Q: The target is a bacterial SCP orthologue domain-containing protein from Aeriscardovia sp., possibly just one domain of it, and the binder is a 67-residue minibinder.

Target sequence: MKRKKKTDPKRAPTRPEFHGASLSPSELRACIKGLEEGGLEACPRELVAKAVRFCASLLEEACPGESMEVRIVPFAACKVLQGTSPDPHNLTPPDFLEISPEIFLKLSFGLESWQDARPYLNISQLSRAKELGVLFPLLSAEK

Starting binder: MSPEEYEELVLQLFREAEEAVSEGPDPRAIAARAHLRMARAGPGDSAYSDEAAQRFMRFMRRLRRRR

Computed backbone of the complex, before any changes:
């Protein structure tokens, strides 16, 4: 009775494609250097994909939900934000944010501000996207 | 950064992780932040930073087992 297998969902990782504990220090250094010097074209595609998927998982954890779809084409898509979307009268698709991998990673690492990135975001609903903006950067070296 | 200063940073990251684990954040997020700080502080010795990160991850697994 005390041992309940279904009450311990953290026994196994839920995303097997997520490699290791995260990006290693050397992987992070390479990704940031590429972003600062020439954009993601200077980075190996596998590194970019790994970084995008990891940061997307951090975003999902920071704001779990299903009311908005974040699309980082071609590497990831995730659903985020709770509570405000499901109205039985909602006949439209869920809100979305489409964002390039380069801008997504710059925001995630704090290399670009949300305000400066705004012109490059494809946003279905601006007020909902503002809720996401306060979550960036997803990775901070401060403190 | 000197090797001594870098080791102090690594020890500080261990202490911060010990506090954070009891509060329930995803261990992967804790590790990623620590790895970023290791990457930014390191002079370019990738092997040393990655070895410190491996040691940090073993420590994180031990913390999750303790009550």
């Amino acid at each position: 009775m005390k041992r309940k297998k279904k009450t311990d969902p953290k026994r196994a990782p839920t995303r097997p494609e997520f490699h290791g504990a995260s990006l290693s220090p050397s992987e992070l250094r390479a990704c940031i250097k590429g972003l600062e010097e020439g954009g993601l074209e200077a980075c190996p595609r596998e590194l970019v994909a790994k970084a995008v998927r990891f940061c997307a998982s951090l975003l999902e954890e920071a704001c779990p939900g299903e009311s908005m779809e974040v699309r980082i084409v071609p590497f990831a898509a995730c659903k985020v934000l709770q509570g405000t979307s499901p109205d039985p009268h909602n006949l439209t698709p869920p809100d979305f944010l489409e964002i390039s991998p380069e801008i997504f990673l710059k925001l995630s690492f704090g290399l670009e501000s949300w305000q400066d990135a705004r012109p490059y975001l494809n946003i279905s609903q601006l007020s909902r996207a503002k809720e996401l903006g306060v979550l960036f950067p997803l990775l901070s070296a401060e403190k | 950064m000197s090797p001594e200063e870098y080791e102090e940073l690594v020890l500080q990251l261990f202490r911060e992780a010990e506090e954070a684990v009891s509060e329930g954040p995803d261990p992967r997020a804790i590790a990623a932040r620590a790895h970023l700080r290791m990457a930014r502080a390191g002079p370019g010795d990738s092997a040393y930073s990655d070895e410190a990160a491996q040691r940090f991850m073993r420590f994180m697994r031990r913390l999750r087992r303790r009550r």

How does the starting design sit?

A: All structures and binding effects here come from a model, so none should be taken as an experimental result. The binder lies against the target mainly through its second helix. There, R28 forms a salt bridge with target E61, A32 rests against target F54 and L139, and L36 meets the target loop from L139 to A141. Binder H35, M38 and A39 gather around target P25, joined by S49 and A53 from the third helix, while binder D50 hydrogen-bonds to target S26.

Q: The first trial is L36->E/A53->W. How does it fare?

A: The pair is predicted to impair binding, and the model finds no reliable placement for the binder. Glutamate puts a charge where leucine lay against target L139, S140 and A141, and tryptophan adds a large ring where alanine fitted against target P25. Either could be responsible. The starting design remains the parent sequence, the one each new trial builds on and is compared with.

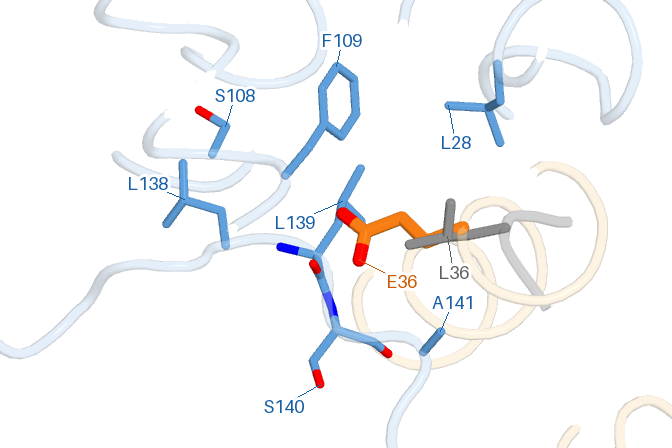
Binder L36->E near target F109, L139 and A141, overlaid on the parent's pose, with the old side chain gray, the new one orange and target residues blue. The close-ups each come from a single predicted structure, whose polar contacts are dashed; some don't hold up in repeat predictions, and the text doesn't count them.

Q: What about S46->Y/S49->Y, in the third helix?

A: This variant underperforms in silico, again without a dependable pose. Binder S46 only grazes target S26 and R29, while S49 sits against target P25. There may be too little room for aromatic rings here, though the trial cannot separate the two swaps. Both serines stay.

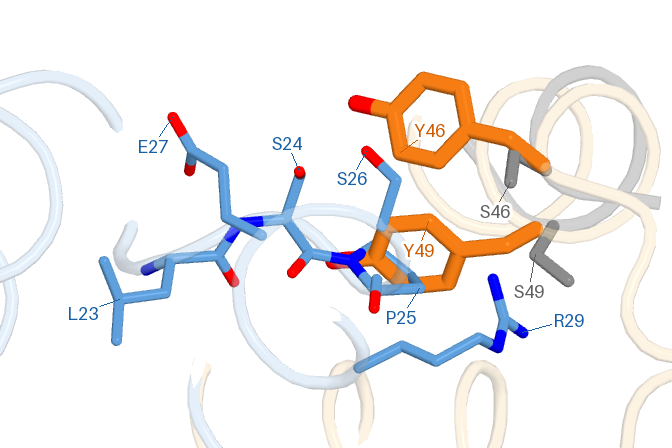
Binder S46->Y/S49->Y overlaid on the parent's pose, beside target P25, S26 and R29.

Q: And R28->K, in the second helix?

A: Lysine is predicted to improve binding. The arginine paired with target E61 and touched F54, but also lay close to the positive charge of target R15. Lysine keeps the salt bridge and the F54 contact, reaches target L58 and hydrogen-bonds to S57, without that close approach to R15. Binder M57 also gains contact with target F18. The slimmer side chain seems to fit this spot better, and K28 enters the parent sequence.

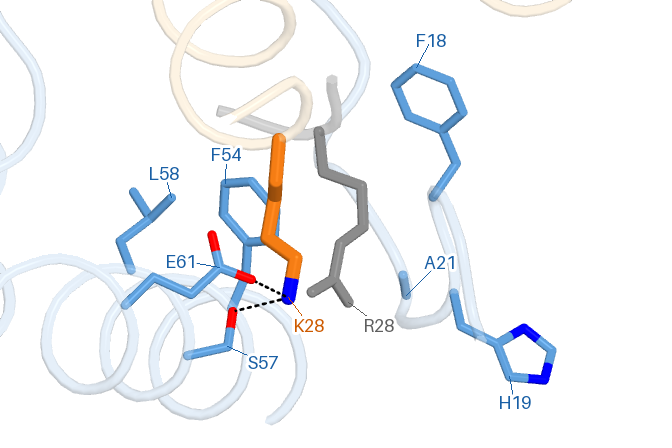
Binder R28->K among target F54, S57, L58 and E61.

Q: What happens with R33->Q/L36->F, further along that helix?

A: Together they outperform the parent sequence in silico. Position 33 trades a contact with target K143 for a hydrogen bond to the backbone of target S140. Phenylalanine keeps the leucine's contacts and extends to target L28, I32 and F109, suggesting that it fills a hydrophobic pocket more completely. Nearby, binder M38 gains a backbone hydrogen bond to target R29, A39 meets target L28, and R40 meets target A141. Neither swap can take sole credit, and both are carried forward.

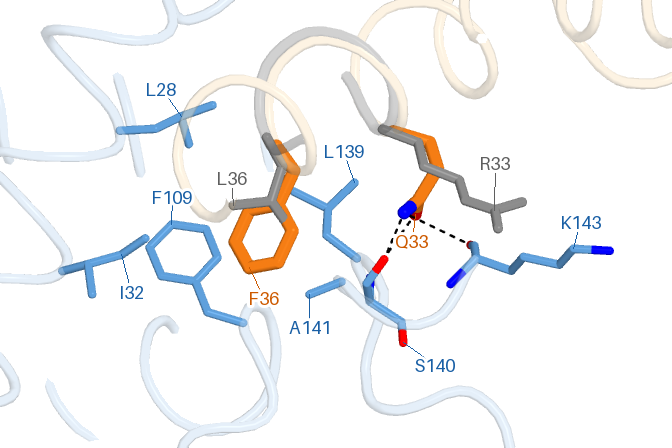
Binder R33->Q/L36->F with target L28, I32, F109, L139 and S140.

Q: How does F36->V/S49->W compare?

A: It is predicted to impair binding severely, leaving no trustworthy pose. Valine is probably too short to span the pocket between target L28, I32, F109 and L139. Tryptophan, meanwhile, replaces a serine that touches target P25 and, in this parent, hydrogen-bonds to target R29. A cavity at one site or crowding at the other could explain the loss, and both swaps are dropped.

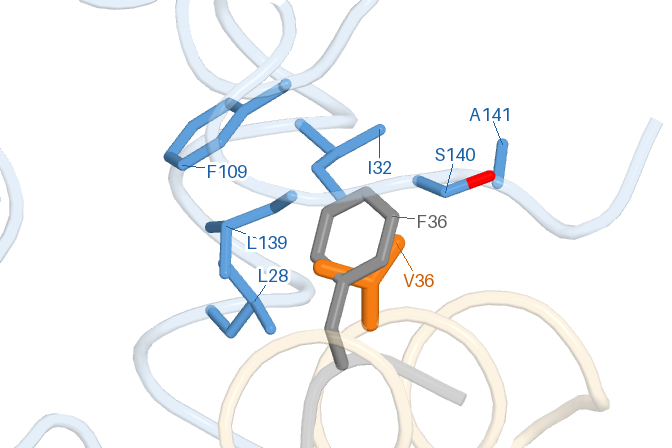
Binder F36->V facing target L28, I32, F109 and L139.

Q: What does D26->S do, in the loop before the second helix?

A: It outperforms the parent sequence in silico. The aspartate held a negative charge close to target E61, which is also negative. Serine is neutral and hydrogen-bonds to that glutamate, so a likely repulsion becomes a favorable contact. Binder S26 is kept, and it now shares target E61 with binder K28.

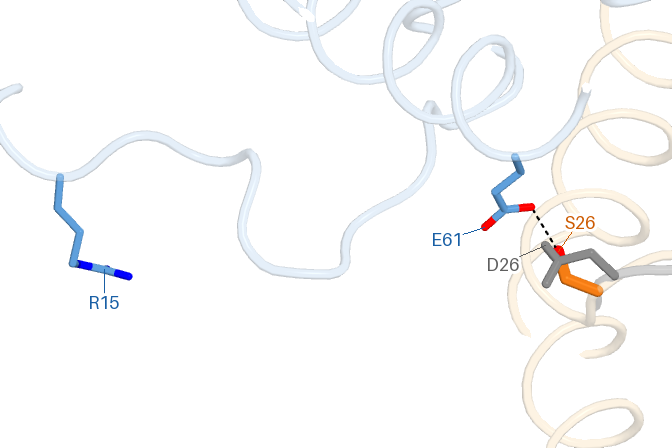
Binder D26->S near target R15 and E61.

Q: And its neighbor, P27->A?

A: Predicted binding is essentially unchanged. Neither residue makes a lasting contact with the target from this position at the start of the second helix, and the proline's rigidity appears unnecessary for the fit. The parent sequence keeps P27.

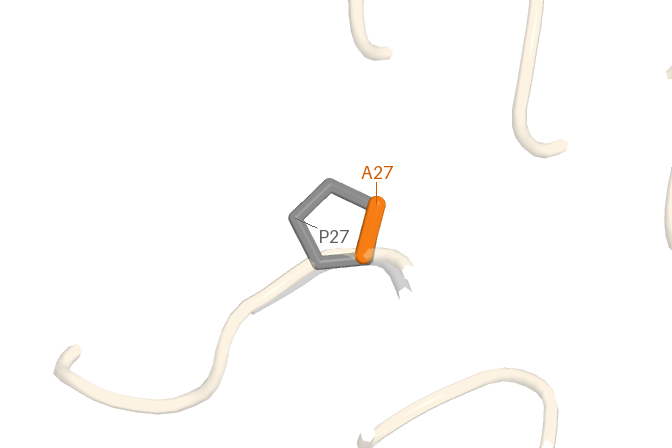
Binder P27->A, with no target residue close enough to show.

Q: What about R15->A, in the binder's first helix?

A: The variant performs about the same in silico. This arginine has no steady partner on the target, and neither does the alanine, so removing the charge takes nothing evident from the interface. The swap is not retained.

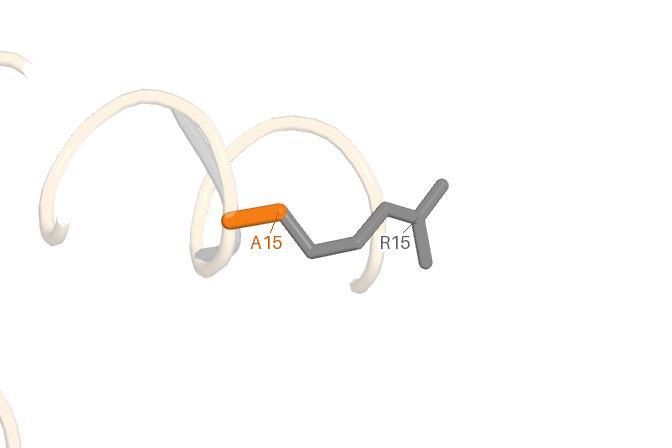
Binder R15->A, with no target residue within drawing range.

Q: How does Q33->L fare?

A: A large impairment of binding is predicted, and the binder can no longer be placed with confidence. The glutamine hydrogen-bonds to the backbone of target S140, which leucine's hydrocarbon side chain cannot do. Arginine also gave a bound pose here, so the position seems to suit a polar side chain that can meet the exposed loop backbone. Q33 stays.

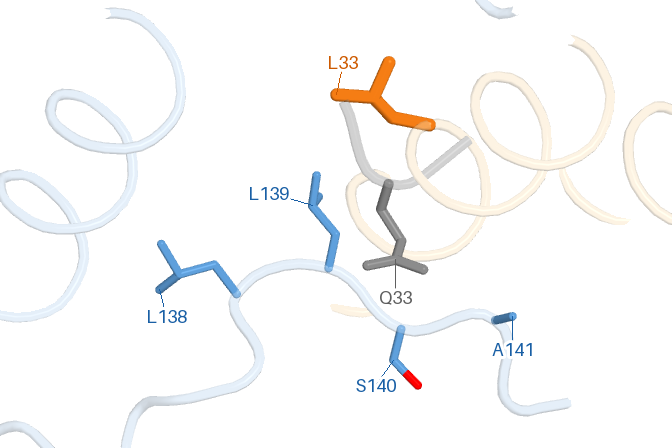
Binder Q33->L overlaid on the parent's pose, alongside target L139, S140 and A141.

Q: And D50->Y, in the third helix?

A: Tyrosine underperforms in silico. The aspartate hydrogen-bonds to both the backbone and the side chain of target S26, near the start of a target helix, where a carboxylate is well suited to accept such bonds. Tyrosine makes no stable contact in their place. Binder S49 also loses touch with target P25, and a new contact between binder A39 and target R29 apparently does not compensate. The parent sequence keeps D50.

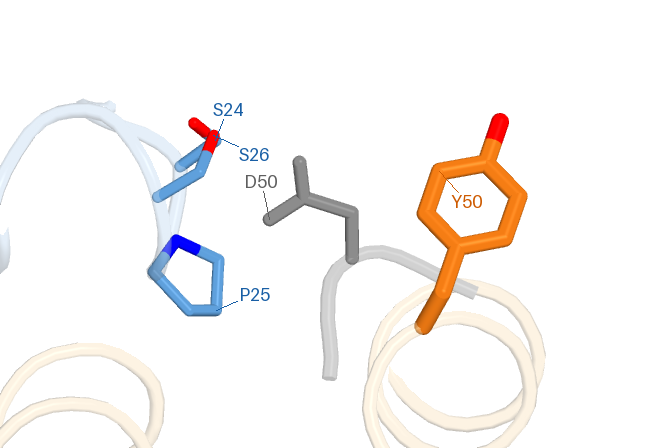
Binder D50->Y next to target S24, P25 and S26.

Q: What follows from the charge reversal R37->E?

A: It is predicted to leave binding about where it was. The arginine lies against target A141 and K143 and hydrogen-bonds to the K143 backbone, whereas glutamate merely brushes target S140 and A141. Binder A39 also loses contact with target L28. Those losses cost little, which suggests that the contacts at the target's very end are dispensable. With no gain, R37 remains.

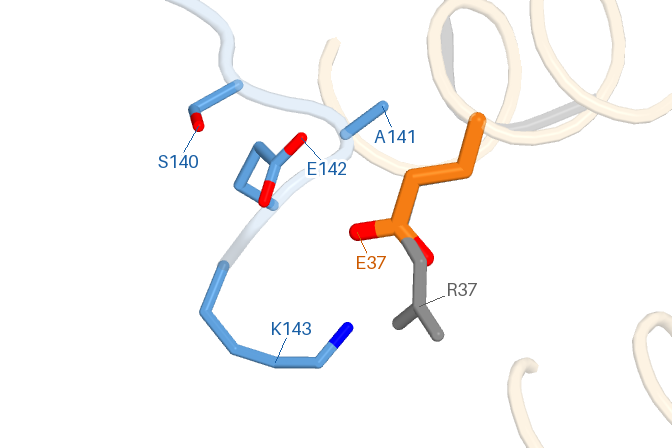
Binder R37->E beside target residues S140 to K143.

Q: What about G44->N, in the loop between the second and third helices?

A: There is no appreciable change in silico. Glycine makes only a glancing contact with target R29, and asparagine forms no persistent one, so little is lost or gained. The swap is not adopted.

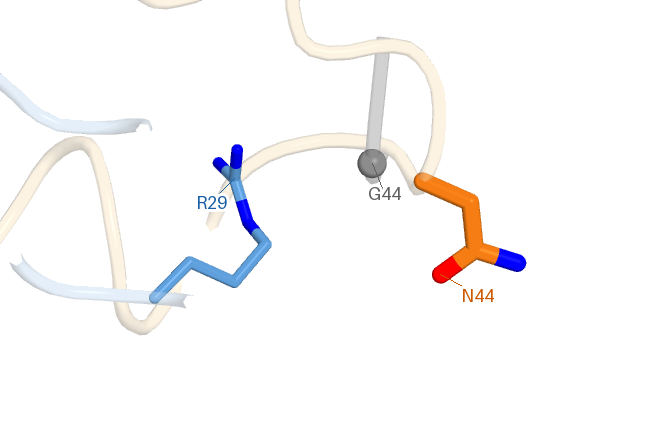
Binder G44->N near target R29.

Q: And L9->F/G44->E?

A: This combination is predicted to improve binding, though the contacts do not explain why. Position 9, in the first helix, has no steady target contact as either residue, and E44 has none either. The glutamate might offer a longer-range attraction to target R29, or the phenylalanine might alter the binder's own packing, but both ideas are conjecture. The two swaps enter the parent sequence together.

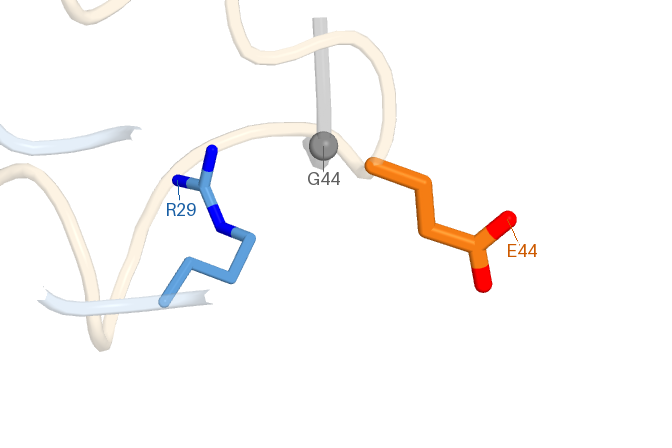
Binder G44->E in the vicinity of target R29.

Q: How does R66->A do, near the binder's C-terminus?

A: It is about level with the parent sequence in silico. Neither side chain engages the target in a sustained way, consistent with the end of the third helix lying outside the interface. R66 is left in place.

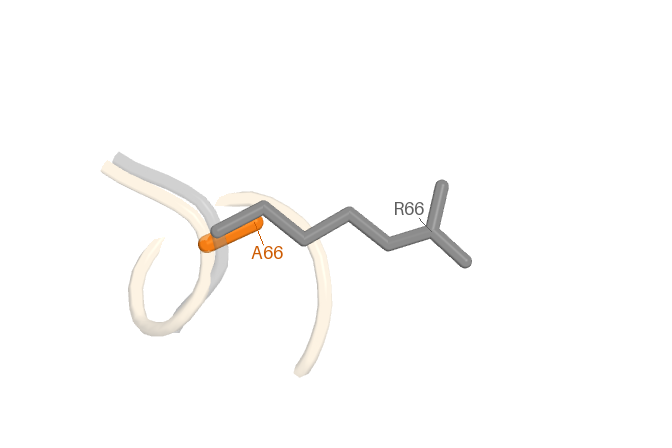
Binder R66->A, with no target residue near enough to appear.

Q: What about A52->Q, in the same helix?

A: Glutamine outperforms alanine in silico, although neither has a steady contact with the target. The differences appear at target R29, which gains a hydrogen bond with the backbone of binder G42 and loses one with binder S49. The effect may therefore be indirect, through a small shift in how the binder sits. Q52 is carried forward.

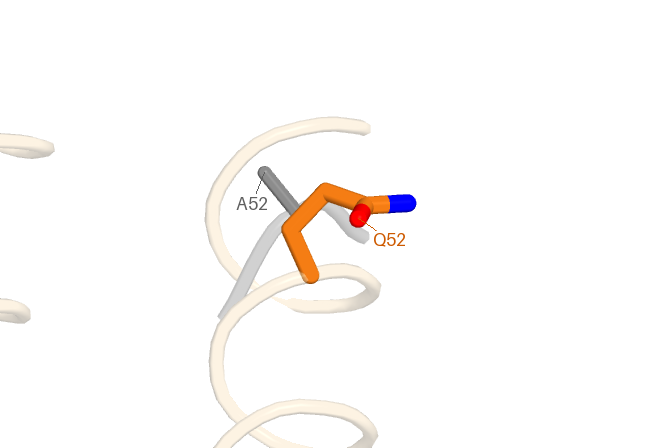
Binder A52->Q, with no target residue close enough to draw.

Q: And S46->E?

A: This swap is predicted to impair binding markedly. Serine rests against target S26, while glutamate lies against target R29 instead, without forming a salt bridge. That arginine loses its hydrogen bond with binder G42 and forms bonds with S49 and the M38 backbone. These shifts do not fully explain so large a loss, but a longer side chain may disturb a tight junction, which would also fit the earlier variant containing Y46. S46 stays.

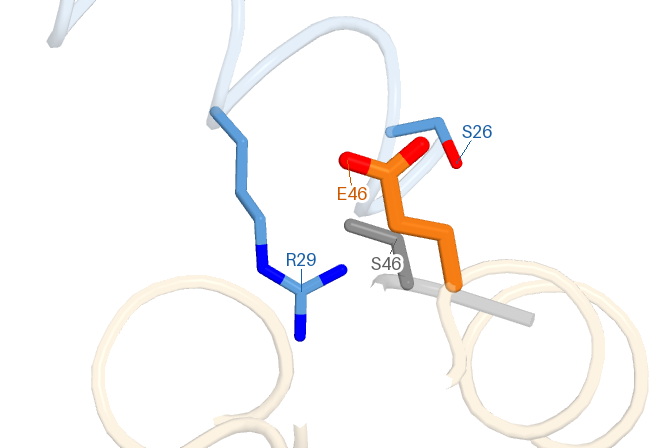
Binder S46->E with target S26 and R29.

Q: What happens with H35->Y, in the second helix?

A: It underperforms by a wide margin in silico, and no convincing pose emerges. Histidine hydrogen-bonds to the backbone of target L23 while lying against target P25. Tyrosine is also aromatic, but it is longer and carries its polar group farther out, so it probably cannot do both in the same space. H35 is retained.

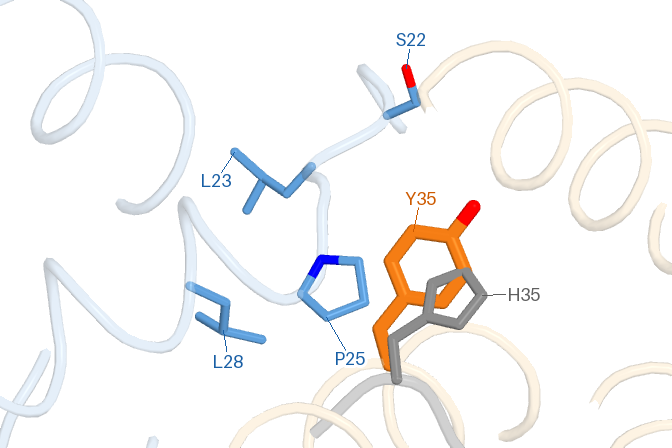
Binder H35->Y near target S22, L23, P25 and L28.

Q: Which design comes out best overall?

A: The one carrying L9->F/D26->S/R28->K/R33->Q/L36->F/G44->E/A52->Q. It far outperforms the starting design in silico, and its interface is modelled with confidence.

Final binder: MSPEEYEEFVLQLFREAEEAVSEGPSPKAIAAQAHFRMARAGPEDSAYSDEQAQRFMRFMRRLRRRR

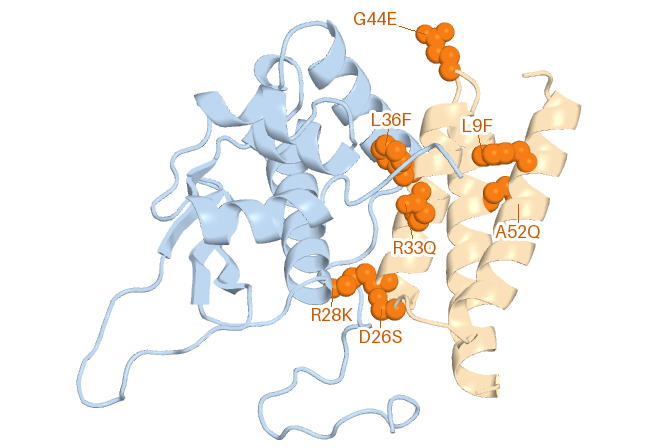
The whole final complex, with the target pale blue, the binder pale orange and the side chains that differ from the start shown as orange spheres.

Q: So what does this target want from a binder?

A: The predictions favor an interface carried by the second helix. Position 36 appears to suit a large hydrophobic side chain, with phenylalanine reaching target L28, I32, F109 and L139. Beside it, the model prefers a polar residue such as glutamine at 33 for the target's S140 backbone, and histidine at 35 for its L23 backbone and P25. Around target E61, it favors lysine at binder position 28 and neutral serine at 26.

On the third helix, the predictions favor aspartate at 50 for target S26, and small residues at 46, 49 and 53, although the evidence for 49 and 53 comes only from paired swaps. F9 with E44, and Q52, accompany predicted gains without steady contacts of their own, while binder positions 15, 27, 37 and 66 tolerate the swaps tried.

The predictions argue against an acidic side chain next to target E61, added bulk around target P25 and S26, and replacements that give up the hydrogen bonds to the target's backbone from binder positions 33, 35 and 50.